Editing a nanobody against UPF0235 protein DVB33_08995

The starting design is a 114-residue nanobody modelled against UPF0235 protein DVB33_08995 from a Verrucomicrobiota bacterium. Every structure and change in binding here is computed, not measured.

Target: MHDRKNHPSNDSSNGVTRPSLPPPAFITTQADGVTLAIKLQPRASKNEIGESLGCQLRVKVTAAPVDSAANEALLHLLAETLDHPRSKMELIRGHTARQKIVKIYGITAAAIAQRLVGE

Starting nanobody: QVQLVESGGGLVQAEGSLRLSCLVSGDNFGLYIPGWYRQAPGKQREFVARINIIGQIAYADSVRGRFTISKDNSKKTLYLQMGSLQPEDTAVYYCRLWGKKDYWGQGTQVTVSS

Predicted structure:
Amino acid sequence: MHDRKNHPSNDSSNGVTRPSLPPPAFITTQADGVTLAIKLQPRASKNEIGESLGCQLRVKVTAAPVDSAANEALLHLLAETLDHPRSKMELIRGHTARQKIVKIYGITAAAIAQRLVGE
Amino acid sequence: QVQLVESGGGLVQAEGSLRLSCLVSGDNFGLYIPGWYRQAPGKQREFVARINIIGQIAYADSVRGRFTISKDNSKKTLYLQMGSLQPEDTAVYYCRLWGKKDYWGQGTQVTVSS
Repeated sequence: MHDRKNHPSNDSSNGVTRPSLPPPAFITTQADGVTLAIKLQPRASKNEIGESLGCQLRVKVTAAPVDSAANEALLHLLAETLDHPRSKMELIRGHTARQKIVKIYGITAAAIAQRLVGE
Repeated sequence: QVQLVESGGGLVQAEGSLRLSCLVSGDNFGLYIPGWYRQAPGKQREFVARINIIGQIAYADSVRGRFTISKDNSKKTLYLQMGSLQPEDTAVYYCRLWGKKDYWGQGTQVTVSS
């Protein structure tokens, strides 16, 4: 018999009871990963993930949104926050715009939600 | 490396208020989900409140409406404003950051007398 009982109980840590919400609207599942809809907030005091706003995740950056530095700051911040390799992330739309789409390979929407939401 | 230091605990009469603070060292504050937990004598540690990375707040049912969690990212500080305190709120309160790693503070004692 394969041992499947050795999992820690952590359900009380969230206080969430019912029913699980759908994945955040800024995450779209793909066959090989996900895409994230991003809205940059430029000229912030530091780079950090902000709140979701409608169907987009707000991300604060210090750089101008048209700058390649802003794109790299965004991808670096996502890689650190999700504990997922930067090499599996690419910007697929919005290279010079505040609204961007990031593709992330080799990760599920559930894994991202667990990191950002804690469910 | 991350360290968490709670403060603001103490003895307070029922219906009183306290404000807990948790100062976080290091530049990783925004990468983690900060929250408050508590452990009363003879009980298991229980969830109190958290603010997730995208800003959504959750409370345990037992504290909803009486406690308010907040944070200040620039000061790397998590707060818990506790109002309408009752003797059953007596516990050691712990600050927690969780994500890639799981960090806990030393705890601060809150004692509510009747």

Numbering runs sequentially along each chain, without an antibody scheme. The binder's CDR2 (Asn52, Ile53, Ile54) lies against the target's helical Leu116 and Val117, strand residues Ile49 and Leu57, and loop residue Phe26. Leu31 in CDR1 rests on Glu80 and Thr81 of another target helix, while Lys100 in CDR3 forms a salt bridge with the target's Asp83.

Each step edits the template, meaning the best design so far. Edited residues are the binder's, and the partners they touch are the target's.

1. Gly55 in CDR2 only grazes Glu51. Would Gly55Arg change how strongly the binder holds the target? Prediction: yes, it binds more strongly. Arg55 forms a salt bridge with Glu48 and packs against Glu51, and the binder's Ile53 now reaches Thr81. A long, positive side chain probably suits this acidic strand. The variant becomes the template.

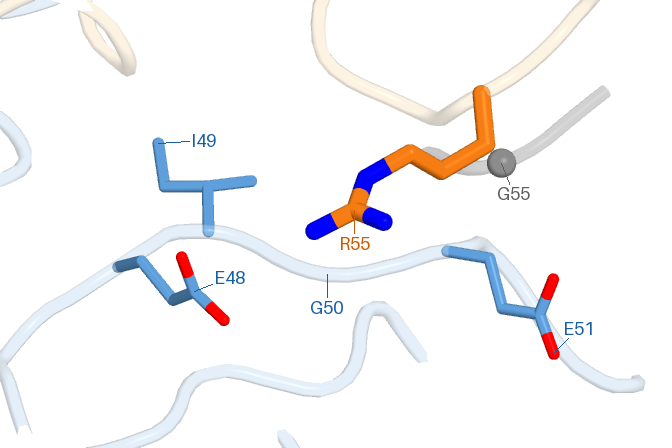
Gly55Arg beside target Glu48 and Glu51, with the old side chain gray, the new one orange and target residues blue, as in all close-ups. Only one of the repeated predictions is pictured each time, with dashes for its possible hydrogen bonds; the text follows the consensus of the predictions, so the two can differ.

2. Tyr59 in CDR2 has no steady partner. If the budget covers only improvements, does Tyr59Trp qualify? Prediction: it doesn't; binding is flat. The pose shifts, but Trp59 finds no lasting contact either, so the larger ring seems to add nothing. The template stays.

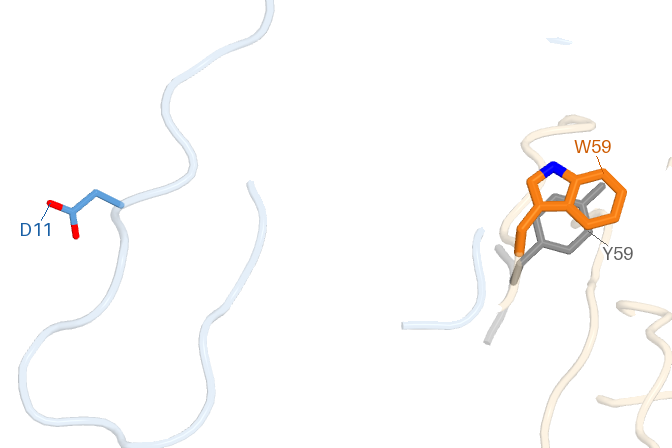
Tyr59Trp with target Asp11.

3. Ile54 in CDR2 packs against Phe26, Leu57, Leu116 and Val117. What is the binding verdict on Ile54Thr? Prediction: unfavorable, with weaker binding. Thr54 merely brushes its neighbours, and the binder's Ile53 loses Thr81. Threonine is probably too small and polar for this hydrophobic patch. The edit is dropped.

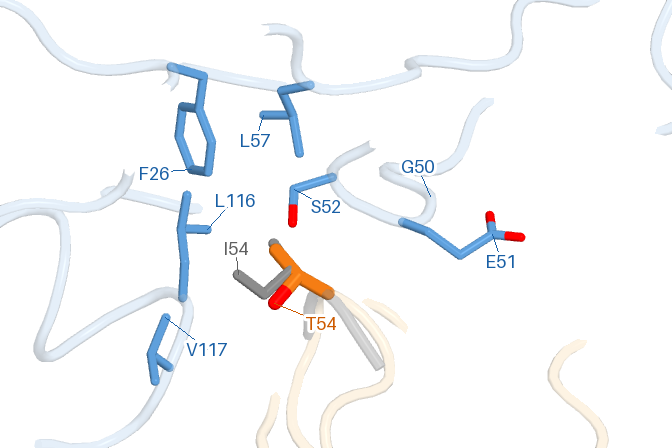
Ile54Thr among target Phe26, Leu57, Leu116 and Val117.

4. Pro34 in CDR1 has no steady contact. Ile53 touches Ile49, Thr81 and Leu116, sharing a backbone hydrogen bond with the last, and Ile54 covers the hydrophobic patch. Can Pro34Ala with Ile53Val and Ile54Leu out-bind the template? Prediction: yes, it can. Ala34 stays off the target, Val53 gives up only Thr81, and Leu54 packs on Phe26 and Leu116. In the shifted pose, the binder's Ile33 gains Leu116 and its Lys100 bonds to the Glu80 backbone, while its Asn52 and Trp98 lose contacts. The loops may sit better, though no single edit can be credited. All three carry forward.

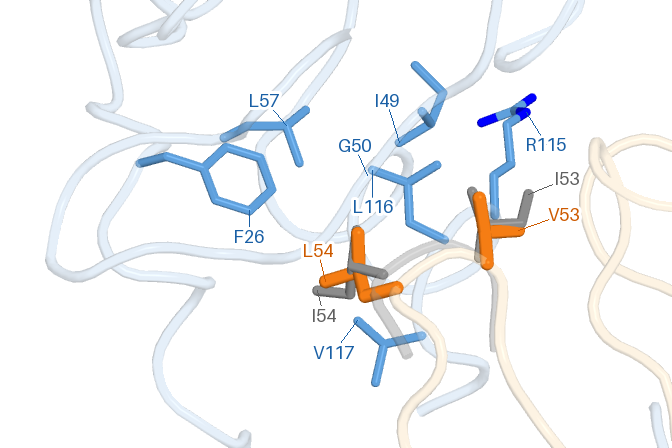
Ile53Val and Ile54Leu near target Phe26, Ile49 and Leu116.

5. Asp27 in CDR1 has no steady partner, Leu31 rests on Glu80 and Thr81, and Val53 on Ile49 and Leu116. Would Asp27Arg, Leu31Tyr and Val53Thr alter binding? Prediction: yes, it becomes far weaker. The pose moves, Arg27 finds no partner, and Tyr31 trades Thr81 for Leu77. Thr53 keeps valine's contacts but brings a hydroxyl among hydrophobic side chains. That polarity or the bulk at 31 could be responsible. None is kept.

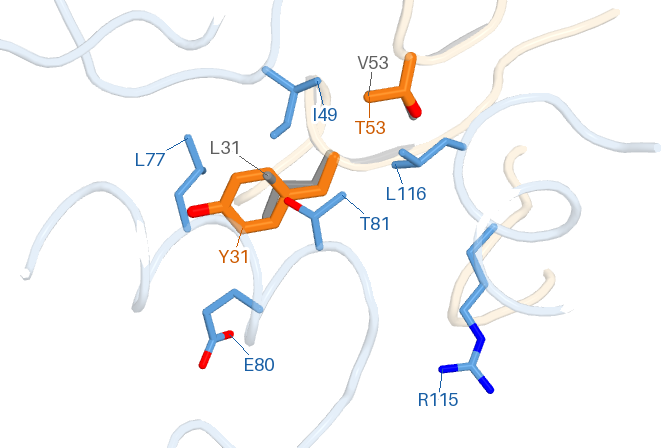
Leu31Tyr and Val53Thr with target Ile49, Leu77, Glu80, Thr81 and Leu116.

6. Ile57 in CDR2 makes no steady contact, while Lys100 bonds to the Glu80 backbone and packs on Asp83. Does Ile57Thr with Lys100Pro qualify as an improvement? Prediction: it doesn't; binding goes down. Thr57 remains off the target and Pro100 only skims it, although the binder's Asn52 regains a bond to the Val117 backbone. Proline's inability to donate a hydrogen bond may contribute, but the edits are not separated. The template stands.

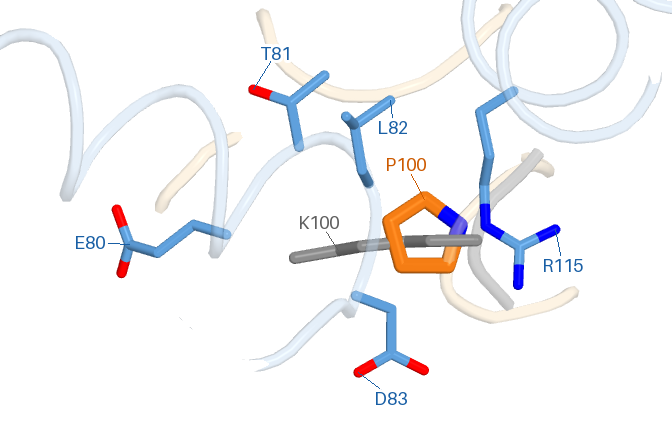
Lys100Pro near target Glu80, Thr81, Asp83 and Arg115.

7. Leu31 touches Glu80 and Thr81, and Lys100 touches Glu80 and Asp83. What is the verdict on Leu31Ile with Lys100Pro? Prediction: indifferent, with no real change in binding. The pose shifts, Ile31 keeps both partners, and Pro100 packs on Asp83. At Val117, the binder's Asn52 gains a backbone bond while its Ile33 loses contact. Lysine's hydrogen bond thus appears dispensable in this combination. The template is unchanged.

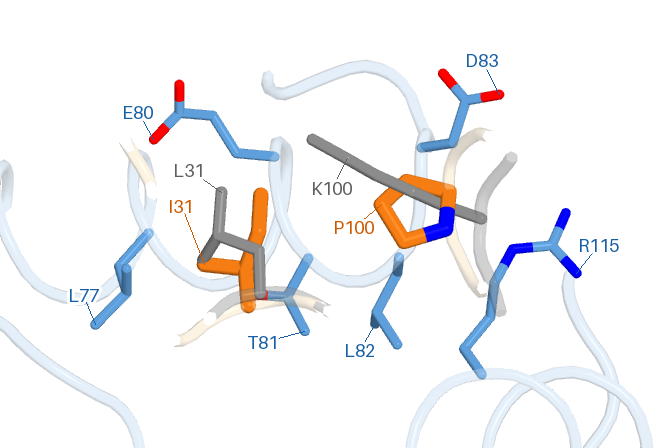
Leu31Ile and Lys100Pro beside target Glu80, Thr81 and Asp83.

8. In CDR2, Arg50 forms a salt bridge with Glu119. Arg55 forms one with Glu48, bonds to the Ile49 backbone and packs on Glu51. Can Arg50Lys with Arg55Lys out-bind the template? Prediction: yes, it can. Lys50 keeps its salt bridge and adds a bond to the Val117 backbone, while Lys55 loses the Glu48 bridge but keeps the rest. The slimmer lysines may fit better while preserving charge. Both join the template.

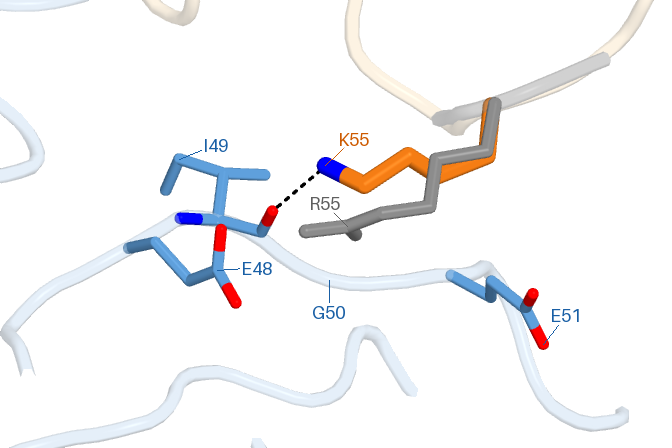
Arg55Lys beside target Glu48, Ile49 and Glu51.

9. Lys50 holds Val117 and Glu119, Lys55 holds Ile49 and Glu51, and Trp98 in CDR3 grazes Gly118. Would Lys50Arg, Lys55Gly and Trp98Gln make a difference? Prediction: yes, binding is much weaker. The pose shifts, Arg50 only brushes its partners, and Gly55 and Gln98 have no steady contact. Losing both lysine anchors probably outweighs new contacts elsewhere, with Leu77 and Glu48. The edits are discarded.

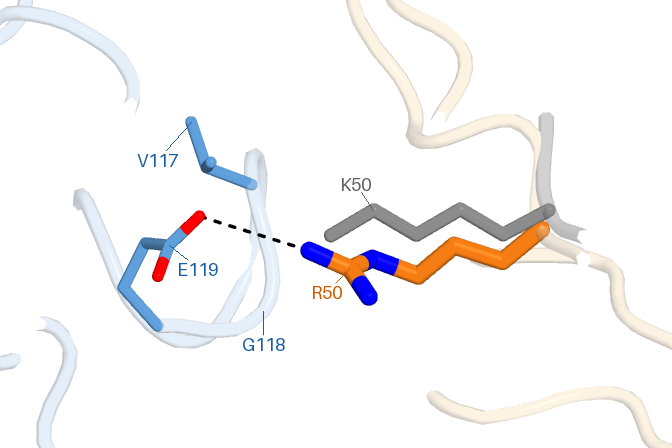
Lys50Arg near target Val117, Gly118 and Glu119.

10. Leu54 packs on Phe26, Leu116 and Val117, and Lys100 meets Glu80 and Asp83. Does Leu54Phe with Lys100Gln earn a place in the budget? Prediction: it doesn't; binding falls sharply. Phe54 adds Ile49 and Leu57, and Gln100 keeps lysine's contacts, so lost contacts do not explain the result. The pose shifts, perhaps because the ring crowds the patch, and the missing positive charge may also matter. Neither is kept.

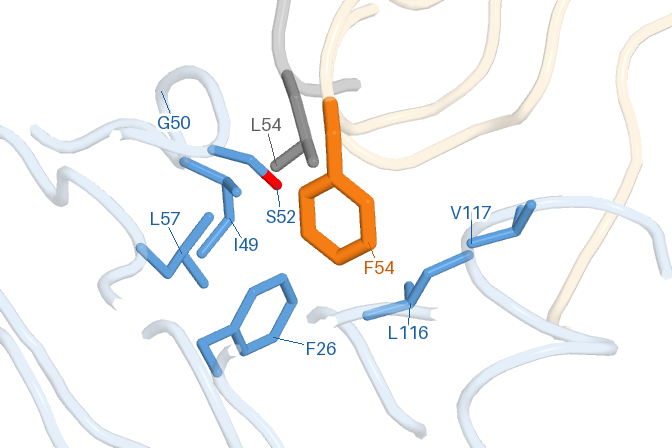
Leu54Phe among target Phe26, Ile49, Leu57, Leu116 and Val117.

11. In CDR1, Leu31 covers Glu80 and Thr81, and Ile33 covers Leu116 and Val117. Trp98 grazes Gly118. What is the verdict on Leu31Val, Ile33Phe and Trp98Leu? Prediction: strongly unfavorable, with far weaker binding. Val31 loses Glu80, Phe33 spreads from Arg115 to Glu119, and Leu98 brushes Glu119. The binder moves, and its Lys50 and Lys100 lose their bonds to the target backbone. The ring may displace it, though three edits share the outcome. The template stays.

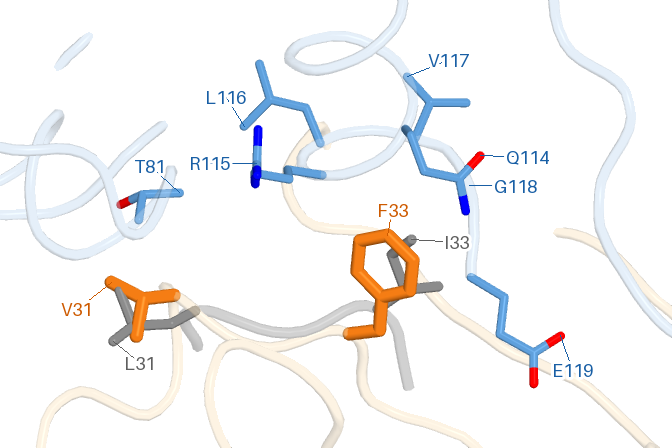
Leu31Val and Ile33Phe with target Thr81 and the stretch from Gln114 to Glu119.

12. Leu31 rests on Glu80 and Thr81, Asn52 packs on Val117, and Gly99 in CDR3 skims Gln114 and Arg115. Can Leu31Val with Asn52Ser and Gly99Pro out-bind the template? Prediction: no, it falls short. Val31 keeps both partners, Ser52 adds a bond to the Leu116 backbone, Pro99 packs on Arg115, and the binder's Lys55 bridges to Glu48. These gains leave the decline unexplained, though proline could strain the loop. All three are dropped.

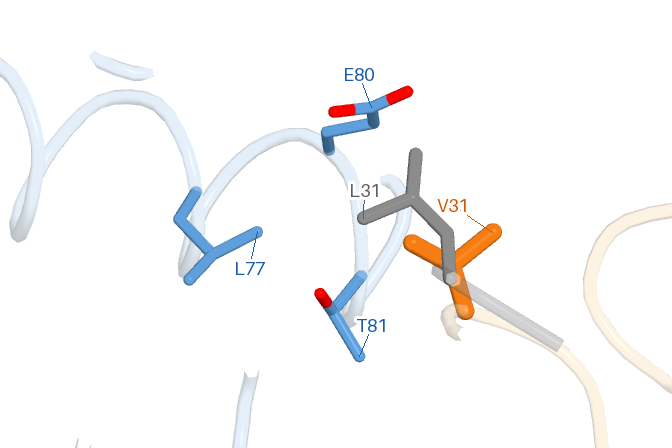
Leu31Val beside target Leu77, Glu80 and Thr81.

13. Trp98 lightly touches Gly118, and Lys100 engages Glu80 and Asp83. Would Trp98Ser with Lys100Thr bind any differently? Prediction: yes, more weakly. Ser98 has no steady contact and Thr100 keeps only Asp83. The binder's Leu31 also loses Thr81, and its Lys50 loses the Val117 bond. Shrinking these CDR3 side chains may loosen neighbouring loops. The template stands.

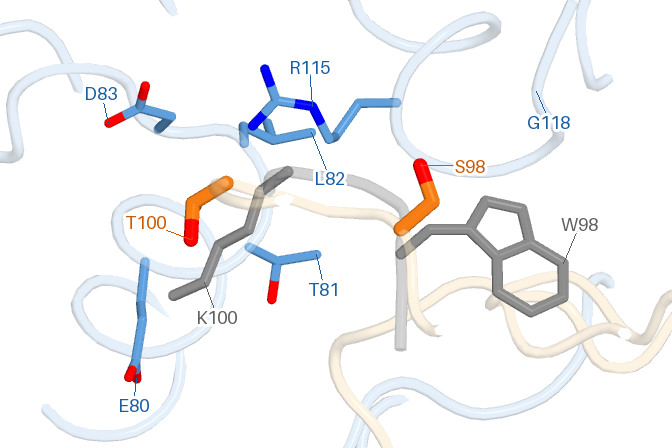
Trp98Ser and Lys100Thr near target Glu80, Asp83 and Gly118.

14. Ala34 has no steady partner, Lys50 holds Val117 and Glu119, and Lys55 holds Ile49 and Glu51. Do Ala34Pro, Lys50Arg and Lys55Gly together qualify as an improvement? Prediction: they don't; binding drops steeply. Pro34 and Gly55 make no lasting contact, Arg50 only grazes Val117, and in the shifted pose the binder's Ile33 leaves Leu116 and Val117. As in step 9, losing both lysines is a plausible cause. None carries forward.

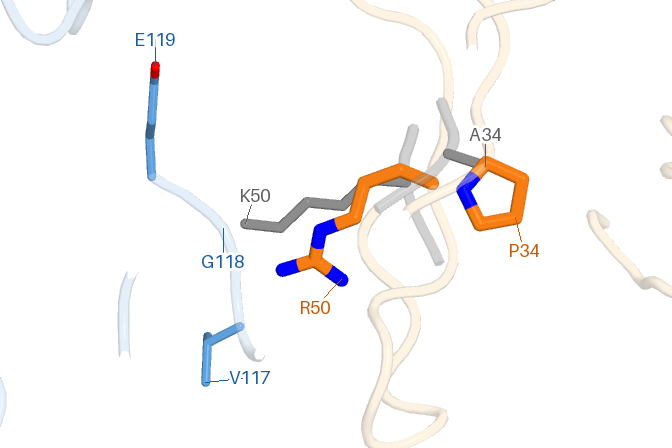
Ala34Pro and Lys50Arg with target Val117, Gly118 and Glu119.

15. Leu31 packs on Glu80 and Thr81, Ile33 on Leu116 and Val117, and Asn52 on Val117. What is the verdict on Leu31Phe, Ile33Leu and Asn52Phe? Prediction: very unfavorable, with much weaker binding. The placement of the binder is too uncertain to assign contacts. Two new rings may overfill the interface, but that is conjecture. The template stays.

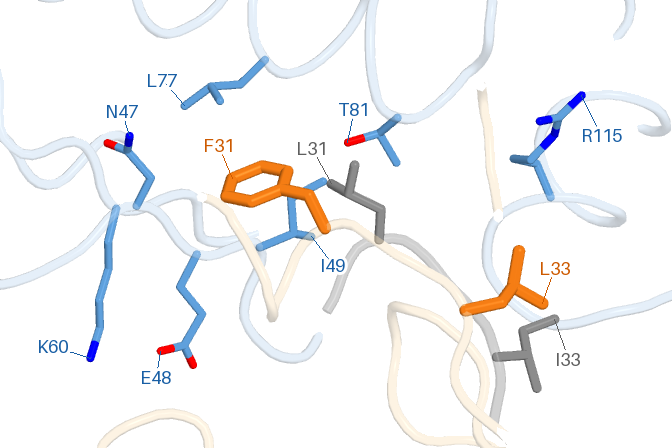
Leu31Phe and Ile33Leu with target Ile49, Leu77, Thr81 and Arg115.

16. Leu31 sits on Glu80 and Thr81, while Gly99 brushes Gln114 and Arg115. Can Leu31Gln with Gly99Tyr out-bind the template? Prediction: no, it falls far short. The pose shifts and Gln31 only skims the helix. Tyr99 packs on Thr81 and bonds to the Glu80 backbone, a bond the binder's Lys100 loses. The tyrosine may intrude where leucine and lysine fit better. Neither edit is kept.

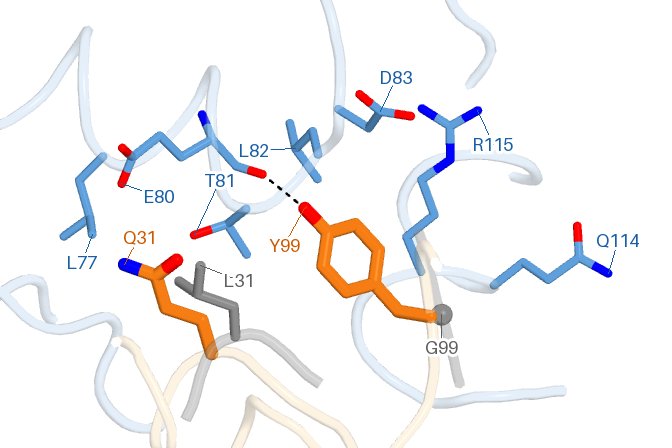
Leu31Gln and Gly99Tyr near target Glu80, Thr81, Gln114 and Arg115.

The best design is the template from step 8, which differs from the start by Pro34Ala, Arg50Lys, Ile53Val, Ile54Leu and Gly55Lys. It is predicted to bind far better than the start, and its interface is modelled with confidence.

Final nanobody: QVQLVESGGGLVQAEGSLRLSCLVSGDNFGLYIAGWYRQAPGKQREFVAKINVLKQIAYADSVRGRFTISKDNSKKTLYLQMGSLQPEDTAVYYCRLWGKKDYWGQGTQVTVSS

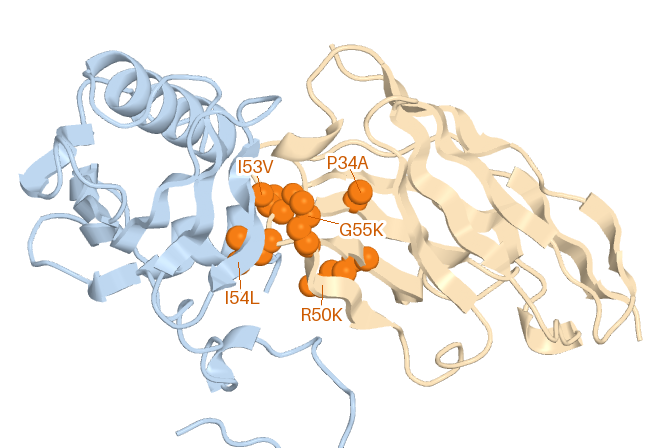
The final complex, with the target pale blue, the binder pale orange and side chains that differ from the start as orange spheres.

The predictions favor medium-sized aliphatic side chains on this target's hydrophobic surface. The binder's Ile33, Val53 and Leu54 together cover the target's Phe26, Ile49, Leu116 and Val117, with Val53 also pairing backbone to backbone with Leu116. Leucine at binder position 31 suits the target's Glu80 and Thr81, and isoleucine appears tolerable.

Around this core, the predictions favor positive side chains: the binder's Lys50 at the target's Val117 and Glu119, and its Lys55 at Ile49 and Glu51. The binder's Lys100 serves Glu80 and Asp83 but seems less essential. Its Asp27 lies near the like-charged Glu80, yet variants that lose this pairing show no overall gain.

The predictions disfavor a small polar residue at binder position 54 and glycine at 55. They also disfavor variants with aromatic rings at 31, 33, 52, 54 or 99, or without Trp98, although those edits all come in combinations. Extra contacts often accompany weaker predicted binding, so fit appears to matter more than reach.